Engineer: This site on the DnaB-like helicase N-terminal domain-containing protein from Enterobacteriaceae mixes greasy side chains with charged and polar ones, mostly on helices. How does a binder cover the first kind without stranding the second away from water?

The target sequence is MTVPHNVEAEQSVIGGLLLDDDNSERVQKVLAMLKPESFYSRPHQLIFAEMRQMFRDNKPVDGLTLFDALEGKGLAEQVGG

The starting 64-residue minibinder is NKKNLTKEERKMEIYKLFAAFLVRKMMPEKSEKEVDEIVKSIEKKSKDPYDLLDKVLDFLEKNQ

Here is the predicted structure of the unmutated complex.
């Protein structure tokens, strides 16, 4: 996918997952429908993969916890800080 | 303050893009126009951004 709107849509998915309640039925359905490979952007693939792992591990997922998890794995620079 | 109105409008726009992304990925045979029409149709029946996403997810599960 090379259309600019797809990257904005990818940002909206990640943002929507951050705005929703942890372990909500909506979040679980989205996680069942999507994979990291569903995203075009490599940073978004990495972010989604980490979010999915955190949701599976029953960890709180928000901007701070996500950044801390990515930094702990040495991925913070690859996803743009 | 316009910030509160803008914030709610931004949330709806985020969730409309979110919904369209899901429809595109789960129904790859649909054209861009068809995807937009599906999301718009469901939006008309929706009370808020969370309701929109709930209905889109239900739609996609029934059409898989």

Analyst: We can judge that one swap at a time against the baseline, the best design so far. All structures and outcomes here are computed, not measured.

Engineer: Does isoleucine in place of the binder's Leu22 bring about stronger binding?

Analyst: No, predicted binding matches the baseline. On helix 1, leucine touches the target's Val30 and Leu34, while isoleucine keeps only Val30. Binder Tyr50 gains a hydrogen bond to the backbone of target Leu19, which may compensate. Leucine stays.

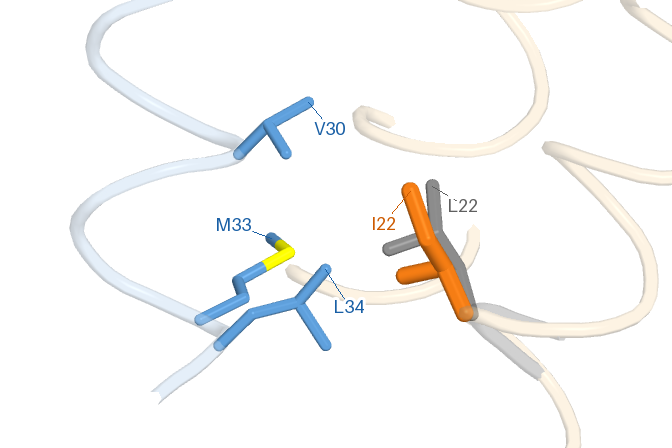
Isoleucine in place of Leu22, with the old side chain gray, the new one orange, and target Val30, Met33 and Leu34 blue. Here and below, any dashes link polar atoms that lie close in one sampled model; the text counts only contacts that most of the models share.

Engineer: What is the expected affinity change with lysine in place of the binder's Leu17?

Analyst: None to speak of. This helix 1 leucine lies against target Glu8 and Ser12. Lysine keeps Ser12 and forms a salt bridge with Glu8, perhaps gaining little because water competes for both charges.

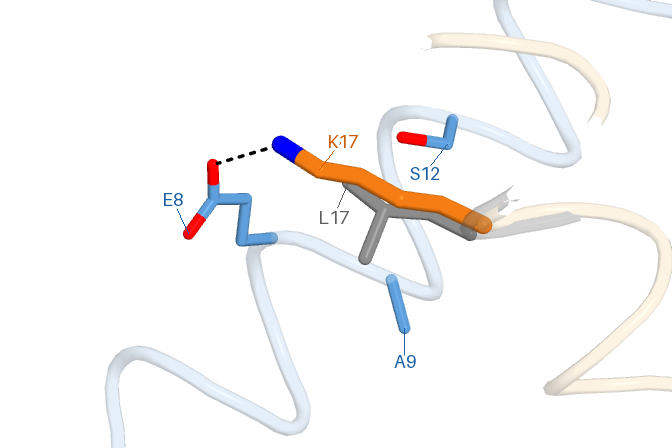
Lysine in place of binder Leu17, near target Glu8, Ala9 and Ser12.

Engineer: Does leucine in place of Lys11 raise, lower or preserve binding?

Analyst: It preserves predicted binding. The lysine, on helix 1, has no steady target partner in this baseline, and leucine only grazes target Leu19.

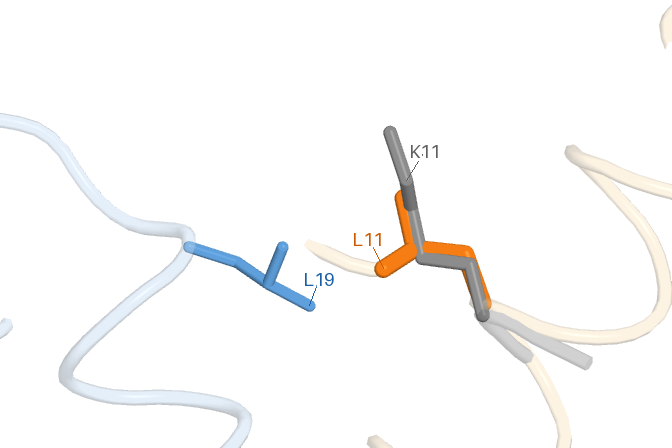
Leucine in place of Lys11, near target Leu19.

Engineer: Would methionine in place of Ile14 leave the design binding any differently?

Analyst: Yes, far more strongly, by prediction. Isoleucine on helix 1 touches target Ser12, and methionine reaches Leu19 as well, although binder Leu17 loses its Ser12 contact. The longer, unbranched chain probably fits this surface better. This variant becomes the baseline.

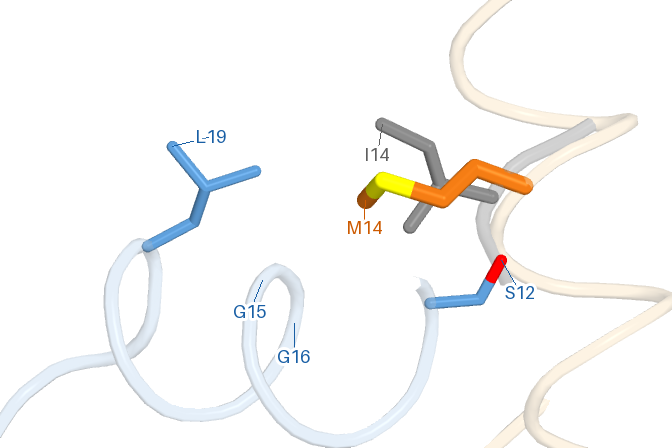
Methionine in place of Ile14, beside target Ser12, Gly15, Gly16 and Leu19.

Engineer: Does glutamine in place of Met26 strengthen binding?

Analyst: No, modelled binding is level with the baseline. Either side chain rests on target Met33 from helix 1, so this contact seems to tolerate a polar tip.

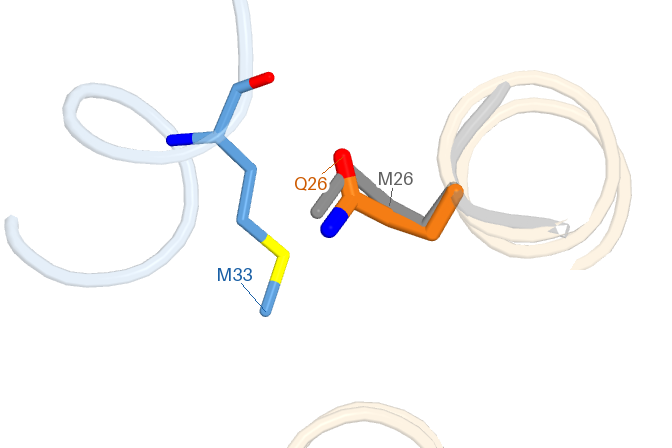
Glutamine in place of Met26, beside target Met33.

Engineer: What affinity change is expected with asparagine in place of Phe18?

Analyst: A predicted decrease. The helix 1 ring covers target Ser12, Val13, Gly16, Leu17 and Val30. Asparagine touches Val13 and hydrogen bonds through its backbone to Ser12, while binder Tyr15 loses its hydrogen bond to the backbone of target Gly16. A polar amide may be a poor match for this largely nonpolar patch.

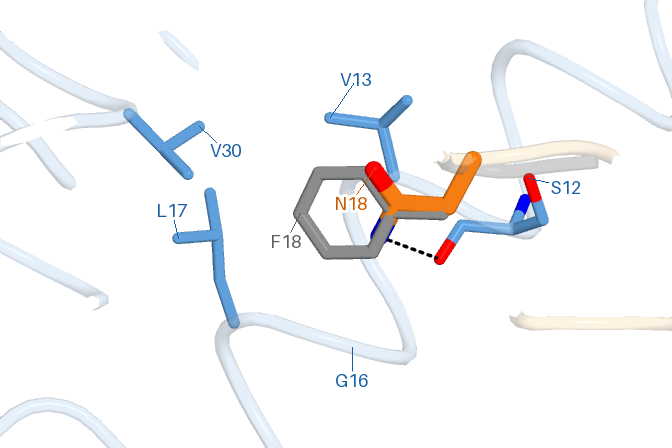
Asparagine in place of Phe18, facing target Ser12, Val13, Gly16, Leu17 and Val30.

Engineer: Tell me whether serine in place of the binder's Leu17 raises, lowers or preserves binding.

Analyst: It is predicted to preserve it. Leucine now lies against target Glu8 and Ala9, and serine exchanges those contacts for a hydrogen bond to Ser12, apparently an even trade.

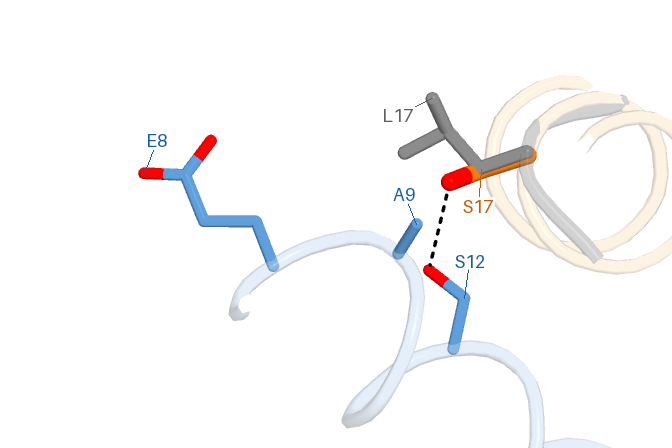
Serine in place of binder Leu17, near target Glu8, Ala9 and Ser12.

Engineer: Would the design bind any differently with valine in place of Phe18?

Analyst: Yes, far more weakly, by prediction. Phenylalanine spans the target from Ser12 and Val13 across to Val30, but the valine variant has no reliable bound structure, so its contacts are unknown. Being hydrophobic is evidently not enough, and branching close to the backbone may fit poorly here.

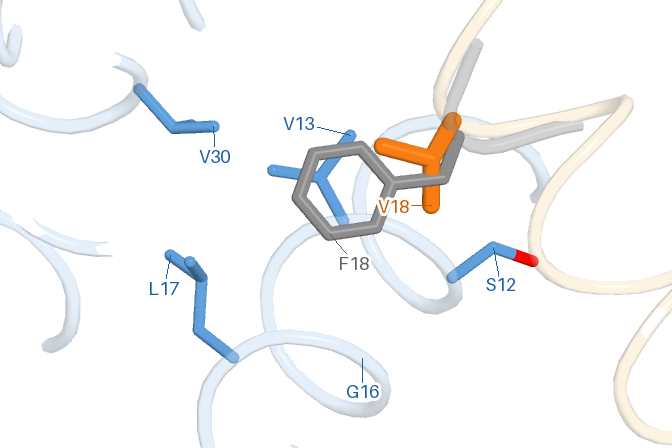
Valine in place of Phe18, with target Ser12, Val13, Gly16, Leu17 and Val30.

Engineer: Does valine in place of Met14 bring about stronger binding?

Analyst: No, computed binding weakens sharply. Valine keeps target Ser12 but loses Leu19, and binder Leu17 regains its Ser12 contact. That resembles the isoleucine arrangement, suggesting that this position benefits from methionine's reach and flexibility.

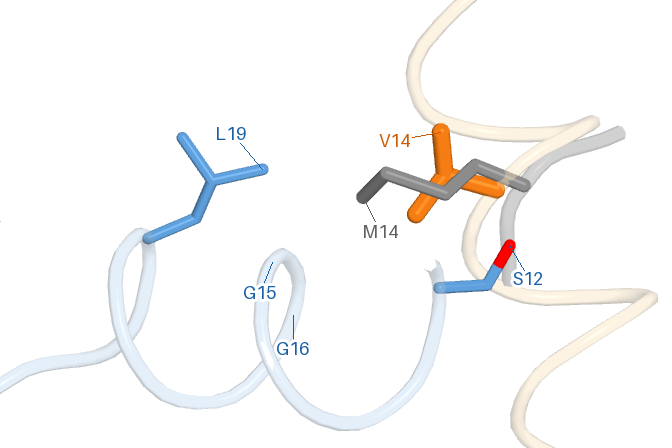
Valine in place of Met14, beside target Ser12, Gly15, Gly16 and Leu19.

Engineer: What is the expected affinity change with leucine in place of Phe21?

Analyst: A large predicted decrease. This helix 1 ring nestles among target Ala9, Glu10, Val13, Leu34 and Phe39. With leucine, the binder cannot be placed with confidence. The smaller side chain may leave that pocket underfilled.

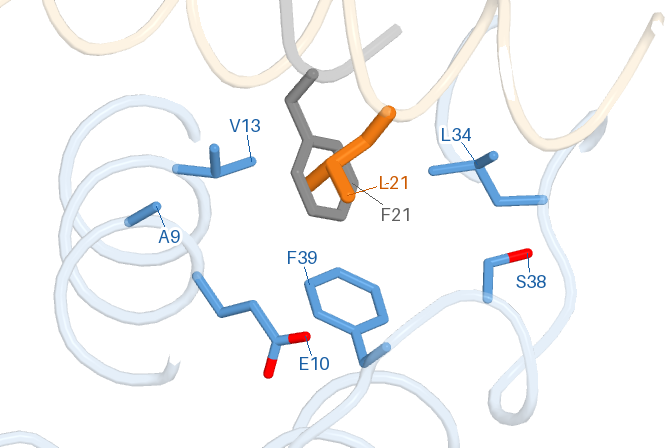
Leucine in place of Phe21, with target Ala9, Glu10, Val13, Leu34 and Phe39.

Engineer: Does phenylalanine in place of Leu22 raise, lower or preserve binding?

Analyst: It lowers predicted binding greatly. Leucine fits against target Val30 and Leu34, whereas the variant yields no trustworthy complex. Since isoleucine is tolerated, the ring is plausibly too bulky.

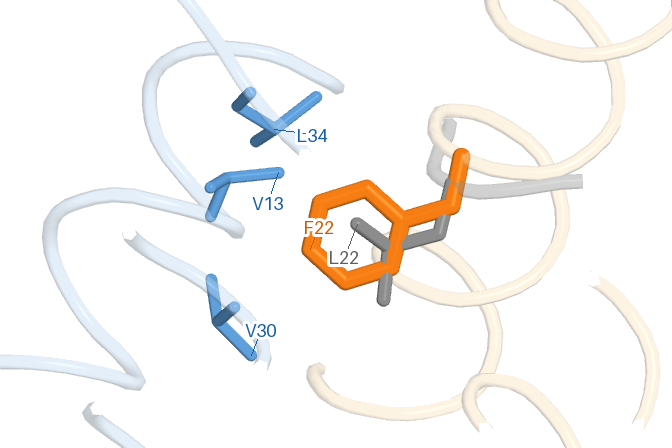
Phenylalanine in place of Leu22, with target Val13, Val30 and Leu34.

Engineer: Would tyrosine in place of Leu57 make any difference?

Analyst: Yes, binding is expected to be much weaker. From helix 3, leucine sits among target Arg26, Lys29, Val30 and Met33. The variant's placement is uncertain, so it is only an inference that a large ring with a hydroxyl crowds this spot.

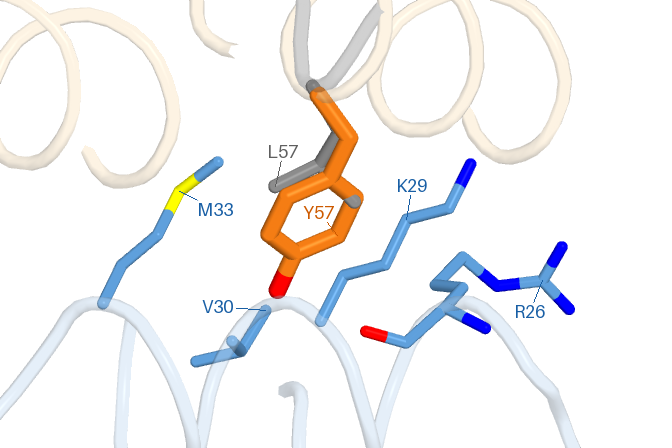
Tyrosine in place of Leu57, laid onto the baseline's pose, with target Arg26, Lys29, Val30 and Met33.

Engineer: Does tyrosine in place of the binder's Leu17 strengthen binding?

Analyst: No, predicted binding matches the baseline. Tyrosine keeps target Ala9, leaves Glu8 and reaches Val3 and Pro4, while binder Phe21 picks up target Ser38. The new contacts bring no evident benefit, and leucine stays.

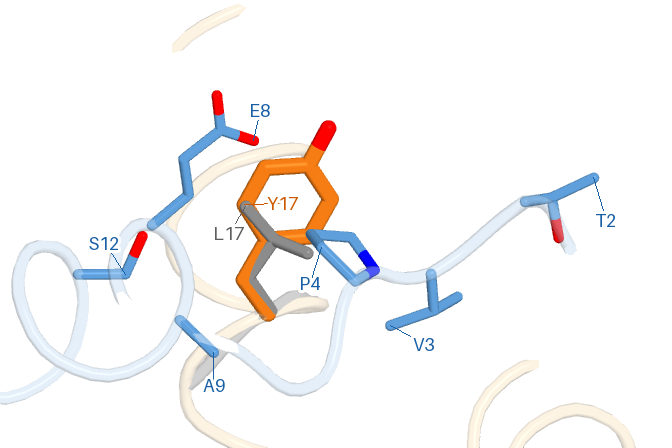
Tyrosine in place of binder Leu17, near target Val3, Pro4, Glu8 and Ala9.

Engineer: What affinity change is expected with asparagine in place of Phe21?

Analyst: A steep predicted decrease. No dependable binding arrangement emerges. A small polar amide presumably cannot replace the ring against target Val13, Leu34 and Phe39, which agrees with the leucine result.

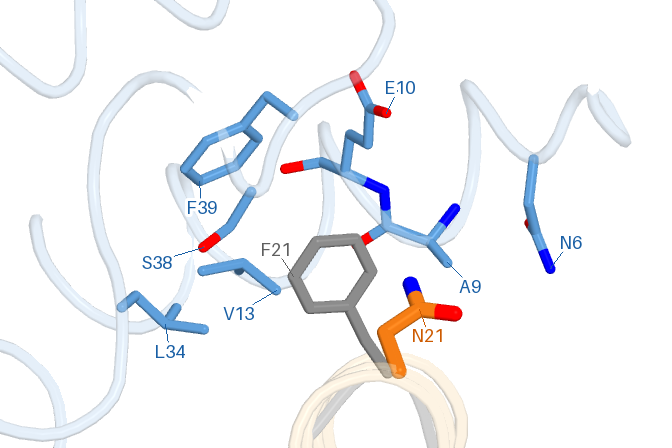
Asparagine in place of Phe21, laid onto the baseline's pose, with target Ala9, Glu10, Val13, Leu34 and Phe39.

Engineer: Tell me whether glycine in place of Phe18 raises, lowers or preserves binding.

Analyst: It raises predicted binding, and this variant becomes the baseline. The ring's broad packing is gone, and glycine only brushes target Ala9, Ser12, Val13 and Leu17. Elsewhere, binder Lys11 gains a salt bridge with target Asp20, and Met14 meets target Gly16. Binder Tyr15 gives up its packing and hydrogen bond at Gly16 to rest on target Leu17, while binder Asp58 loses its salt bridge with target Lys29.

Having no side chain may let helix 1 settle against the target in a way that asparagine and valine obstruct. Those two would then lose the ring without gaining the new fit.

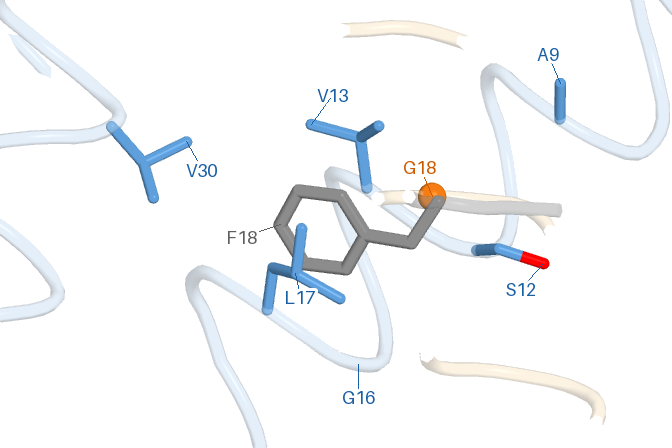
Glycine in place of Phe18, facing target Ala9, Ser12, Val13, Gly16, Leu17 and Val30.

Engineer: Would tryptophan in place of the binder's Leu17 leave it binding any differently?

Analyst: Yes, far more weakly, as modelled. Leucine now touches target Glu8, Ala9 and Ser12, and tryptophan leaves the bound structure unresolved. Lysine, serine and tyrosine are tolerated alongside Phe18, so the cause could be tryptophan's bulk, a tighter fit with Gly18, or both.

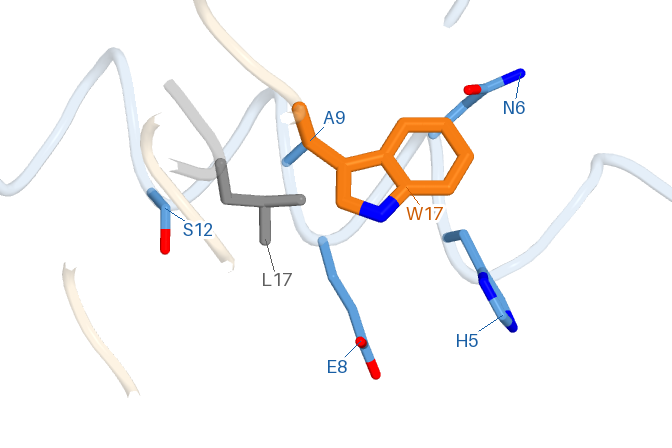
Tryptophan in place of binder Leu17, with target His5, Asn6, Glu8, Ala9 and Ser12.

Engineer: Does methionine in place of Leu53 bring about stronger binding?

Analyst: No, predicted binding weakens greatly. Leucine on helix 3 touches target Leu17 and Arg26, and methionine retains only Arg26. The contacts that binder Lys11, Met14 and Tyr15 gain with Gly18 also vanish, although the Met14 backbone adds a hydrogen bond to target Ser12. Leu53 may therefore help hold the fit of helix 1.

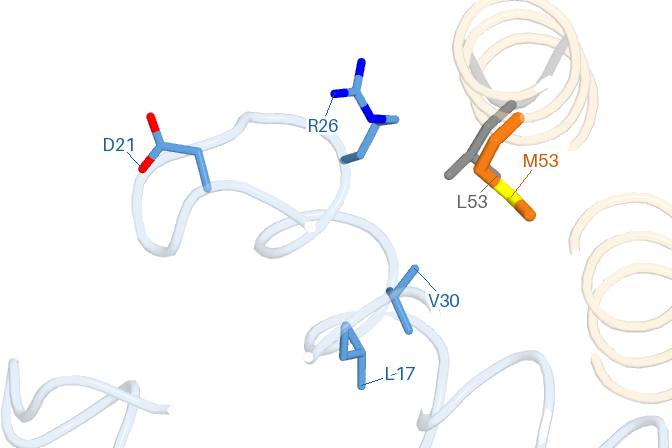
Methionine in place of Leu53, beside target Leu17, Asp21, Arg26 and Val30.

Engineer: Which design comes out best overall?

Analyst: The one carrying methionine in place of Ile14 and glycine in place of Phe18. It is predicted to bind far better than the start, with a confidently modelled interface.

Its sequence is NKKNLTKEERKMEMYKLGAAFLVRKMMPEKSEKEVDEIVKSIEKKSKDPYDLLDKVLDFLEKNQ

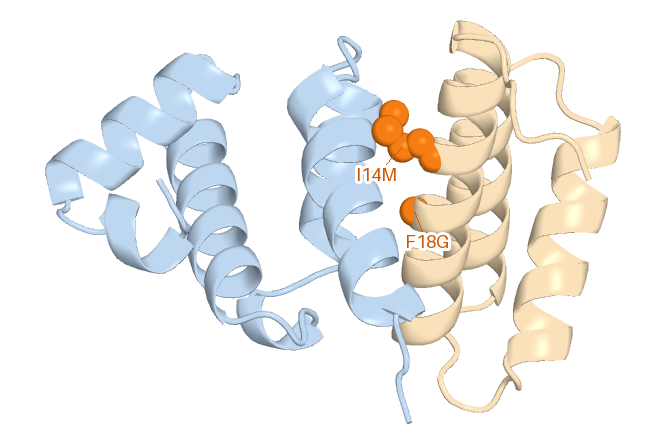
The whole final complex, with the target pale blue, the binder pale orange, and the changes to Met14 and Gly18 as orange spheres.

Engineer: So what does this target want from a binder?

Analyst: On helix 1, the predictions favor a long, flexible side chain at 14, glycine at 18, phenylalanine at 21 against target Val13, Leu34 and Phe39, and a leucine-sized aliphatic residue at 22. On helix 3, they favor leucine at 53 against target Leu17 and Arg26, and at 57 against Val30 and Met33. Salt bridges from binder Lys11 to target Asp20 and from binder Asp54 to target Arg26 accompany this packing, though no swap isolates their worth.

Binder positions 17 and 26 accept polar side chains, at least alongside Phe18. The predictions argue against short branched residues at 14, valine or asparagine at 18, smaller side chains at 21, rings at 22 or 57, and, alongside Gly18, tryptophan at 17 or methionine at 53.